# Antibody Fv mutants against Ruegeria dihydrodipicolinate reductase

Target, dihydrodipicolinate reductase from Ruegeria: MRRFALILAAVPTWAMADGFMPLFGDEIRAALAGRELVYEGGARQSFDASGGTVYVTDRPSQGRWSLRGDLFCSLWPPSDLWACYTVASDGERVRFVGQGGDITDGTYAQ

Starting Fv, numbered sequentially along each chain: VH: EVQLVQSGAEVKKPGESLKISCKGSGYTYTGYFIGWVRQMPGKGLEWMGIILPGLGITRYSPSFQGQVTISADKSITTAYLQWSSLKASDTAMYYCARMGNGVKIKNAHWGQGTLVTVSS VL: DIVMTQTPLSSPVTLGQPASISCRSSQSLLYSNGKNALYWLQQRPGQPPRLLIYEASNRLSGVPDRFSGSGAGTDFTLKISRVEAEDVGVYYCMQGLAAPLTFGGGTKVEIK

Predicted structure:
Amino acid sequence: MRRFALILAAVPTWAMADGFMPLFGDEIRAALAGRELVYEGGARQSFDASGGTVYVTDRPSQGRWSLRGDLFCSLWPPSDLWACYTVASDGERVRFVGQGGDITDGTYAQ
Amino acid sequence: EVQLVQSGAEVKKPGESLKISCKGSGYTYTGYFIGWVRQMPGKGLEWMGIILPGLGITRYSPSFQGQVTISADKSITTAYLQWSSLKASDTAMYYCARMGNGVKIKNAHWGQGTLVTVSS
Amino acid sequence: DIVMTQTPLSSPVTLGQPASISCRSSQSLLYSNGKNALYWLQQRPGQPPRLLIYEASNRLSGVPDRFSGSGAGTDFTLKISRVEAEDVGVYYCMQGLAAPLTFGGGTKVEIK
């Protein structure tokens, strides 16, 4: 499988100028497994180490997550299509960058 | 007040191991990178690598990849730099620095330095 | 790696006279927010480095106004308008655009 390269990686393997360090392989698991993120608007998402994920607004939604090389991928029934993202962190937040360049930032919950 | 306090000077022989420390206080430890910088006697500054203690993720300069290990224990807000087998060429002053990412780099704070002397 | 080339290596200066230090990067340091990721450090004899100027031209609080930074893209300058005895030391430019962070070779400012 081809490795996905970010436009933000125009300089070597990582860039510090935007405040986010790209995460690769098992680093993504280290950033997400057993953790909870809070998104703009108040939605929350938790990531189970076994590959379950729950997205909570006013109601919970159950999905799956996995790593494919250096990408975070998630699956949300009834869809059977995995969506994959590059992942970065500044230590307090996690940034997901979609295939179309969409950016979603989550902050670690207390 | 932000403080980075490094362990004391070391005198070692080639082949010995060494682990030096950098204890941070006065800030949210997990929100900043900790960087290590080498200064050989009479020379300039060299970036060795960084750690993001919140995630335990390290990045090394190519010159130092495989030569040293950078680690942290966030429960005691302490970063480490270690060698499994010192060489005479490791004789230098070693600084830790709290390094912001992106625009936070203006908040850099430096430890006092740890002099490591390696001689036969 | 972004290479930082600093000149001169040594700048002996008469007290009260200006000093000028040049720094060139191997690629543009302009970040998407319109700022240049270029920083100036001072290392007085026997002391750790300290930050003087961030984002090419902004003085940190407590840095005298005789220090000024300028430049953009790949070419940057630190000026000391009137050198004082306390300004003796080595000055480094540093880029914060990309890892690994890299430093210029240093410029020693000394009183002649």
């Amino acid at each position: 499988m081809r490795r996905f390269a970010l436009i933000l990686a125009a300089v070597p393997t990582w860039a510090m100028a935007d405040g986010f360090m790209p995460l690769f392989g098992d680093e993504i698991r280290a950033a997400l497994a057993g953790r909870e993120l809070v998104y703009e608007g108040g939605a929350r998402q938790s990531f189970d180490a076994s590959g379950g994920t729950v997205y909570v607004t006013d109601r919970p939604s159950q999905g799956r997550w996995s790593l494919r090389g250096d990408l975070f991928c998630s699956l949300w029934p009834p869809s059977d299509l995995w969506a994959c993202y590059t992942v970065a962190s500044d230590g307090e937040r996690v940034r997901f960058v979609g295939q179309g360049g969409d950016i979603t930032d989550g902050t670690y919950a207390q | 007040e932000v403080q980075l306090v490094q362990s004391g000077a070391e005198v070692k022989k080639p082949g010995e191991s060494l682990k030096i420390s950098c204890k941070g206080s006065g800030y949210t430890y997990t929100g900043y990178f900790i960087g290590w910088v080498r200064q050989m006697p009479g020379k300039g500054l060299e970036w060795m690598g960084i750690i993001l203690p919140g995630l335990g993720i390290t990045r090394y300069s190519p010159s130092f990849q495989g030569q040293v290990t950078i680690s942290a224990d966030k429960s005691i807000t302490t970063a480490y730099l270690q060698w499994s087998s010192l060489k005479a060429s490791d004789t230098a002053m070693y600084y830790c620095a709290r390094m912001g990412n992106g625009v936070k780099i203006k908040n850099a704070h430096w430890g006092q330095g740890t002099l490591v002397t390696v001689s036969s | 790696d972004i290479v930082m080339t600093q000149t001169p290596l040594s700048s002996p200066v008469t007290l009260g006279q200006p000093a000028s230090i040049s720094c060139r990067s191997s690629q543009s340091l302009l970040y998407s927010n319109g700022k240049n990721a270029l920083y100036w450090l001072q290392q007085r004899p026997g002391q750790p480095p300290r930050l003087l100027i961030y984002e090419a031209s902004n003085r940190l609080s407590g840095v005298p106004d005789r220090f000024s930074g300028s430049g953009a893209g790949t070419d940057f300058t630190l000026k000391i308008s009137r050198v004082e005895a306390e300004d003796v030391g080595v000055y480094y430019c540093m880029q914060g655009l990309a890892a690994p962070l890299t430093f210029g070779g240093g410029t020693k400012v000394e009183i002649k």

Every structure and binding effect described here was predicted by computation, not measured.

1. Predicted affinity after heavy-chain I57H stood below that of the starting design, the first template. I57, in CDR-H2, had rested against target M21 and E27, whereas the mutant could not be placed reliably. A flat, polar ring probably suited the methionine less than an aliphatic side chain did.

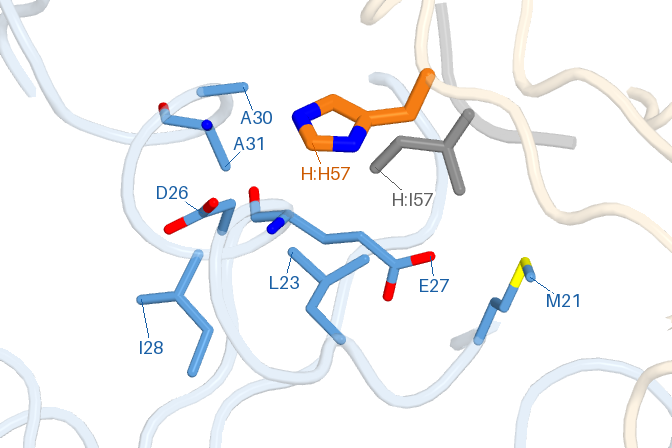
Heavy-chain I57H, with the old side chain gray, the new one orange, and target residues including M21, L23 and E27 blue. Throughout, dashed lines are the polar contacts of just the one model drawn; only those that persist from model to model count as bonds in the text.

2. Heavy-chain L55D with light-chain A98V seemed to hurt predicted binding. L55 had packed against target A31 and Y108, while A98 only grazed target W14. No dependable pose emerged. Putting a carboxylate into a nonpolar contact was a plausible cause, although neither mutation was tested alone.

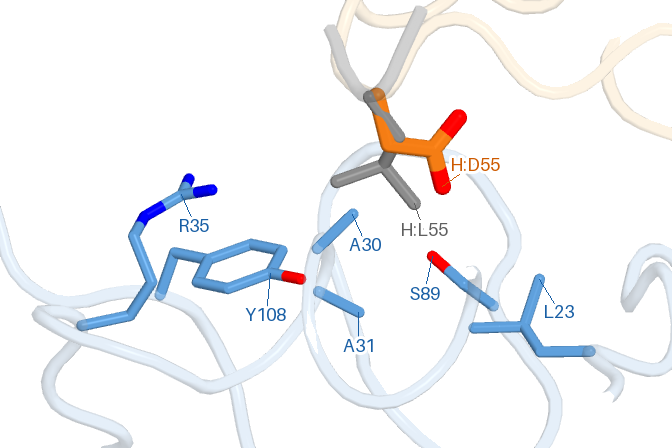
Heavy-chain L55D, overlaid on the template's pose, near target L23, A31 and Y108.

3. In the model, heavy-chain G102R with light-chain Y31R appeared to leave the Fv worse at binding. G102 had shared a backbone hydrogen bond with target M16. Y31 had lain against target A17 and D18, hydrogen-bonding to the A17 backbone. The mutant's placement was uncertain, and either long, charged arginine could have disturbed this close approach to the target's main chain.

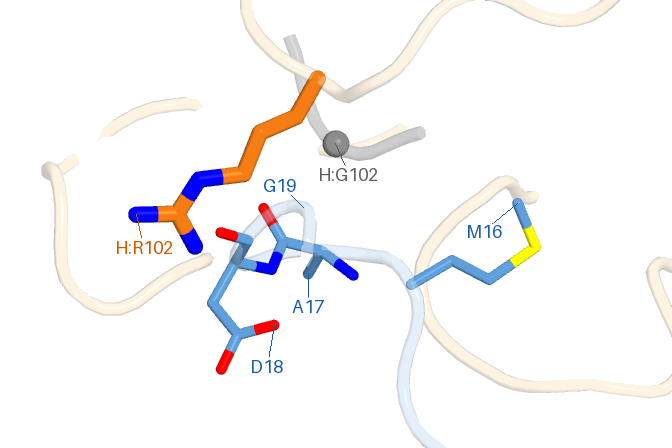
Heavy-chain G102R, overlaid on the template's pose, near target M16, A17, D18 and G19.

4. The heavy-chain L52N mutant was predicted to bind worse. L52, in CDR-H2, had touched target M21, D90 and G91, and its replacement left no convincing pose. Asparagine is similar in size to leucine but polar, which suggested that hydrophobic surface mattered here.

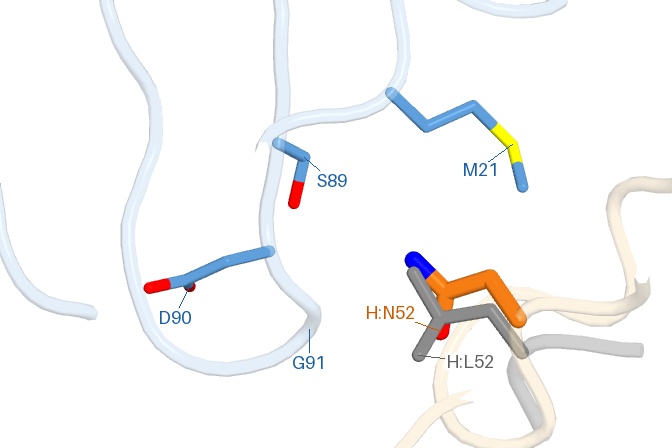
Heavy-chain L52N beside target M21, S89, D90 and G91.

5. Computed affinity after heavy-chain I57Y and light-chain A98W fell below the template's. Large aromatics replaced an isoleucine lying against target M21 and E27 and an alanine that brushed target W14. The mutant had no reliable pose, perhaps because one or both rings crowded the interface.

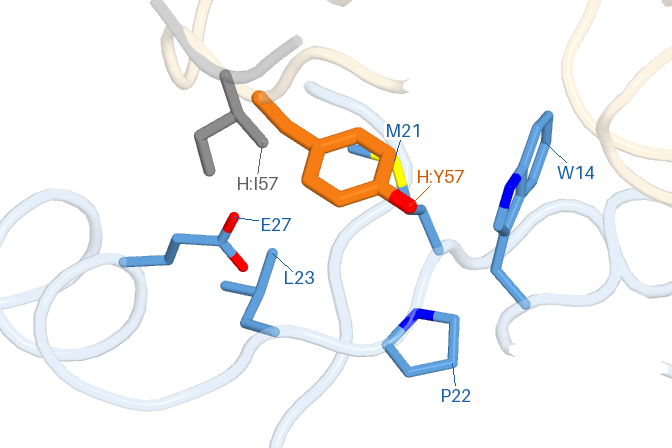
Heavy-chain I57Y, overlaid on the template's pose, near target W14, M21 and E27.

6. Light-chain Q27Y with L97E seemed to weaken modelled binding. Q27, in CDR-L1, had made no lasting target contact, and L97, in CDR-L3, had only skimmed target V11 and A15. The mutant could not be positioned with confidence, a result those sparse contacts did not explain.

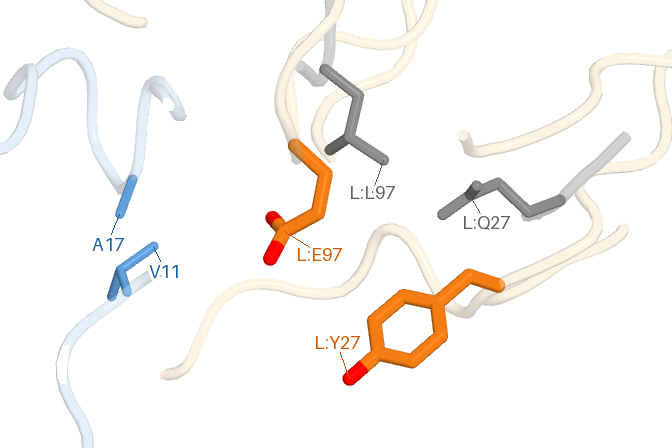
Light-chain L97E and Q27Y with target V11 and A17.

7. Heavy-chain I57Y alone appeared to make the Fv a poorer binder in the model. Isoleucine's packing against target M21 and E27 again gave way to an uncertain pose, so tyrosine was unfavorable even without light-chain A98W. Together with mutant 1, this suggested that rings fitted position 57 badly.

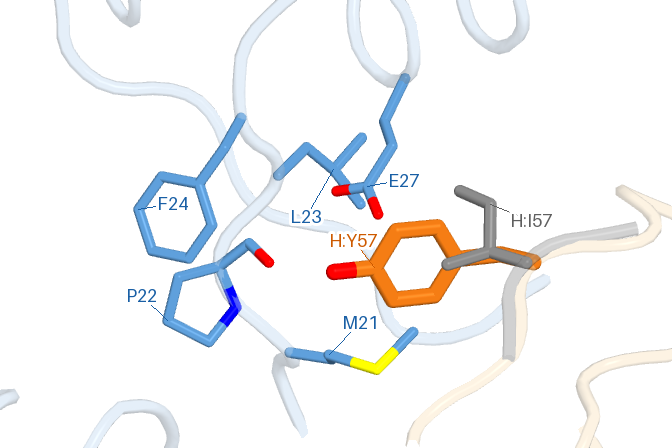
Heavy-chain I57Y, overlaid on the template's pose, near target M21, F24 and E27.

8. The mutant carrying heavy-chain R59M and G102A was expected to bind less well. R59 had packed against target M21, hydrogen-bonded to the target P22 backbone and formed a salt bridge with target E27. No trustworthy pose remained. Methionine could supply neither polar interaction, while alanine might have strained the backbone bond between G102 and target M16.

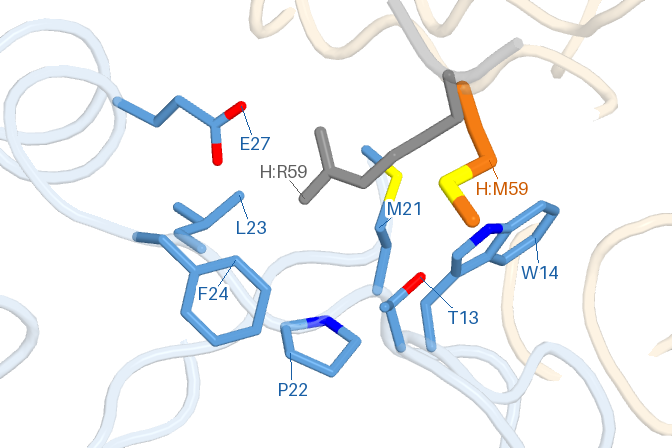
Heavy-chain R59M, overlaid on the template's pose, near target M21, P22 and E27.

9. Predicted affinity after heavy-chain R59M and G100Y was lower than the template's. The arginine that paired with target E27 was again removed, and a bulky ring replaced a CDR-H3 glycine that had just reached target M16. The pose was unresolved. Sharing R59M with mutant 8 made the lost arginine a suspect without isolating it.

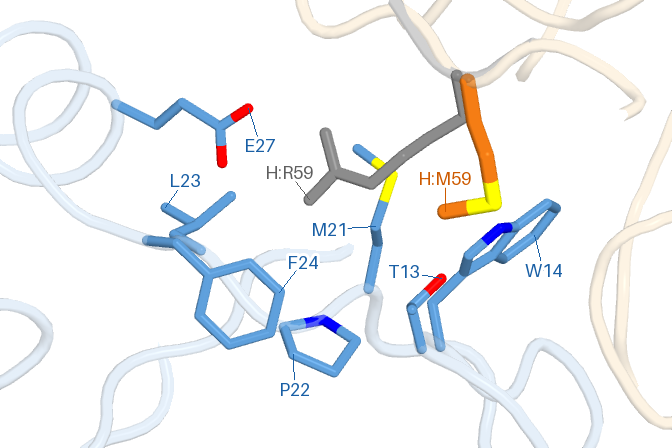
Heavy-chain R59M, overlaid on the template's pose, among target W14, M21, P22 and E27.

10. Heavy-chain N101G seemed to help predicted binding greatly, and this mutant became the template. N101, in CDR-H3, had touched target G19 and hydrogen-bonded to its backbone. Glycine only grazed target M16, D18 and G19, but light-chain Y31 gained a hydrogen bond to target D18. Removing the side chain may have let the loop settle better, outweighing the lost bond.

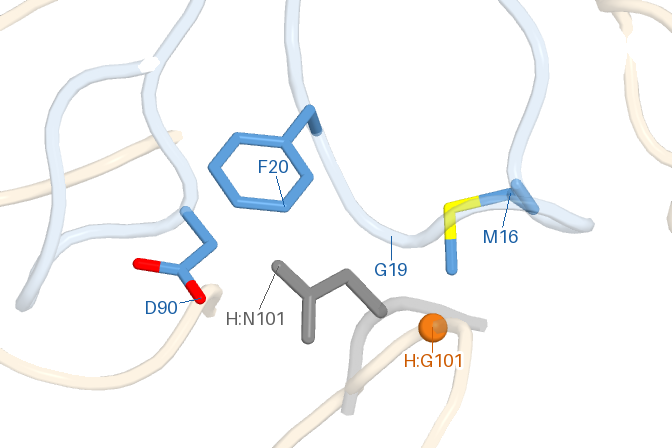
Heavy-chain N101G beside target M16, G19, F20 and D90.

11. In the model, heavy-chain G101L appeared to leave binding weaker than the new template's. Leucine packed against target W14, M16 and G19, where glycine had made little contact, but light-chain G96 lost its backbone hydrogen bond with target M16. Like asparagine, leucine may have taken up room or restricted the loop at its neighbors' expense.

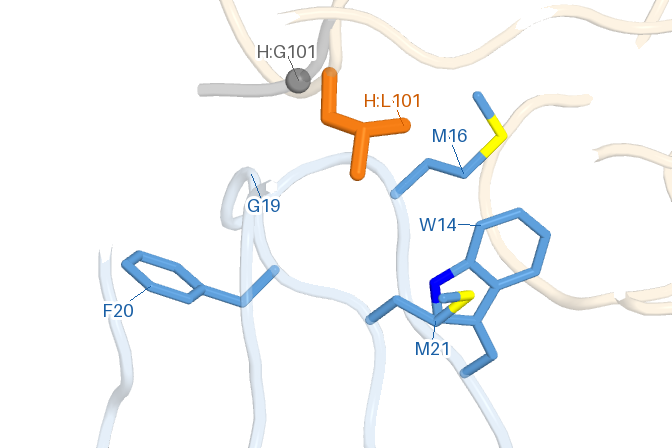
Heavy-chain G101L beside target W14, M16 and G19.

12. The mutant with heavy-chain R59H and light-chain A99V bound worse in the prediction. Histidine kept arginine's contacts with target M21, F24 and the P22 backbone, but the salt bridge to target E27 became a hydrogen bond. Valine retained alanine's contact with target W14 and added P22. Around target A17, light-chain Y31 lost its packing as light-chain Y39 and E55 made contact. The missing charge pair may have outweighed these additions, though the mutations were not separated.

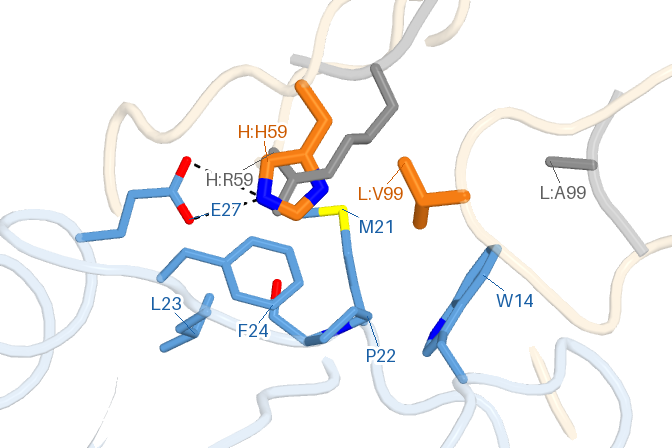
Heavy-chain R59H and light-chain A99V with target W14, M21, P22, F24 and E27.

13. Computed affinity after heavy-chain I57V and light-chain A99M stood above the template's, and both mutations were carried forward. Valine kept isoleucine's contacts with target M21 and E27 and added target L23. Methionine, like alanine, lay against target W14. A compact branched residue may have fitted better, or the longer methionine may have covered more of the indole ring; neither could be credited alone.

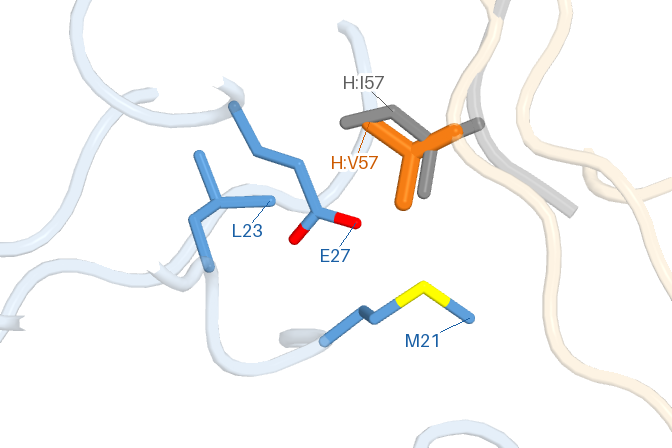
Heavy-chain I57V beside target M21, L23 and E27.

14. Light-chain A37L with A98Q seemed to improve modelled binding, and both joined the template. Leucine turned a glancing contact with target A17 into packing, while glutamine, like alanine, only brushed target T13 and W14. The pose shifted: heavy-chain F33 gained contacts with target M16 and D90, and heavy-chain R59 with target W14. Heavy-chain I50 and I105 left target M21 and M16, respectively, and heavy-chain K104 lost its salt bridge to target E92. Leucine may have filled a gap, but its contribution was not isolated.

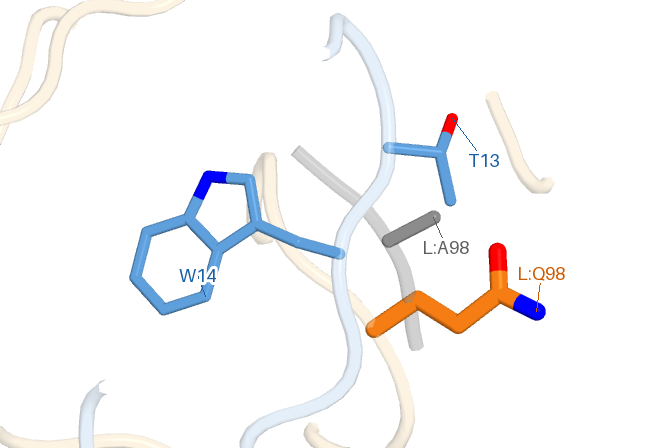
Light-chain A98Q beside target T13 and W14.

15. In the model, heavy-chain Y29S appeared to leave the Fv far worse at binding. Neither residue touched the target steadily, so direct contacts did not explain the drop. Elsewhere, heavy-chain F33, R59 and V103 lost packing against target D90, W14 and D18, respectively, although light-chain Y31 gained a hydrogen bond to target D18. The ring at position 29 may have supported the shape of CDR-H1.

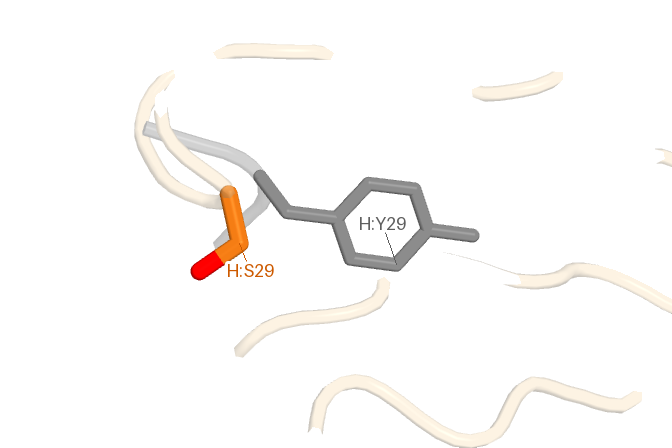
Heavy-chain Y29S, with no target residue near enough to be drawn.

16. The heavy-chain L55D and R59Q mutant was predicted to bind far worse. L55 had rested on target L23 and A31. R59 had contacted target W14, M21 and F24 while bonding to the P22 backbone and pairing with E27. No credible pose was found. Together the mutations removed hydrophobic surface and a salt bridge, and probably made CDR-H2 too negative for this acidic region.

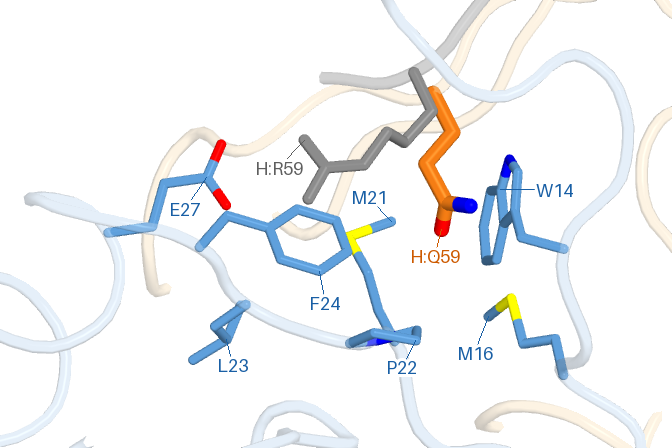
Heavy-chain R59Q, overlaid on the template's pose, near target W14, M21, P22 and E27.

The best design was mutant 14, which carried heavy-chain I57V and N101G and light-chain A37L, A98Q and A99M. Its predicted binding was far better than the starting design's, and its interface was modelled with confidence.

Final Fv: VH: EVQLVQSGAEVKKPGESLKISCKGSGYTYTGYFIGWVRQMPGKGLEWMGIILPGLGVTRYSPSFQGQVTISADKSITTAYLQWSSLKASDTAMYYCARMGGGVKIKNAHWGQGTLVTVSS VL: DIVMTQTPLSSPVTLGQPASISCRSSQSLLYSNGKNLLYWLQQRPGQPPRLLIYEASNRLSGVPDRFSGSGAGTDFTLKISRVEAEDVGVYYCMQGLQMPLTFGGGTKVEIK

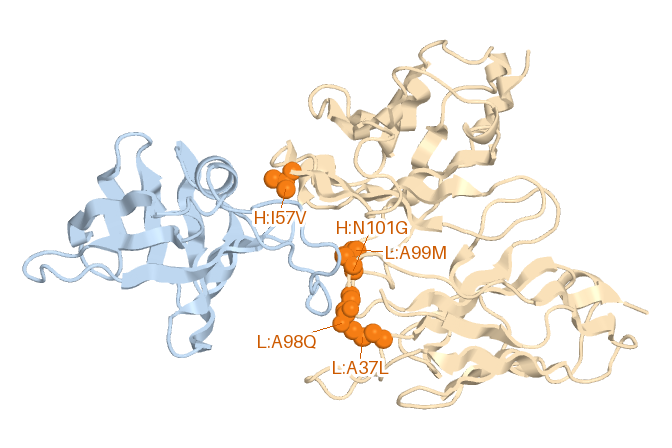
The whole final complex, with the target pale blue, the Fv pale orange and side chains that differ from the start as orange spheres.

The predictions favored a binder that followed the target from W14 to E27 with nonpolar side chains and backbone hydrogen bonds. On the heavy chain, aromatic F33 covered target M16 and M21, and aliphatic L52, L55 and V57 met target G91, A31 and L23, respectively. Heavy-chain R59 and K104 supplied positive charges for target E27 and D90, although K104 also lay near the like charge of target R93. Heavy-chain V103 bonded to the backbone of target A17, against which aromatic Y31 and aliphatic L37 of the light chain packed. Light-chain M99 gave target W14 both hydrophobic contact and a backbone bond.

The predictions also favored glycine at heavy-chain 101 and tyrosine at heavy-chain 29, despite their scant contact with the target. Single heavy-chain mutations argued against rings at 57, asparagine at 52, serine at 29, and asparagine or leucine at 101. Aspartate at heavy-chain 55 and replacements of heavy-chain R59, G100 or G102 or light-chain Y31 were also disfavored, but only on the evidence of paired mutations.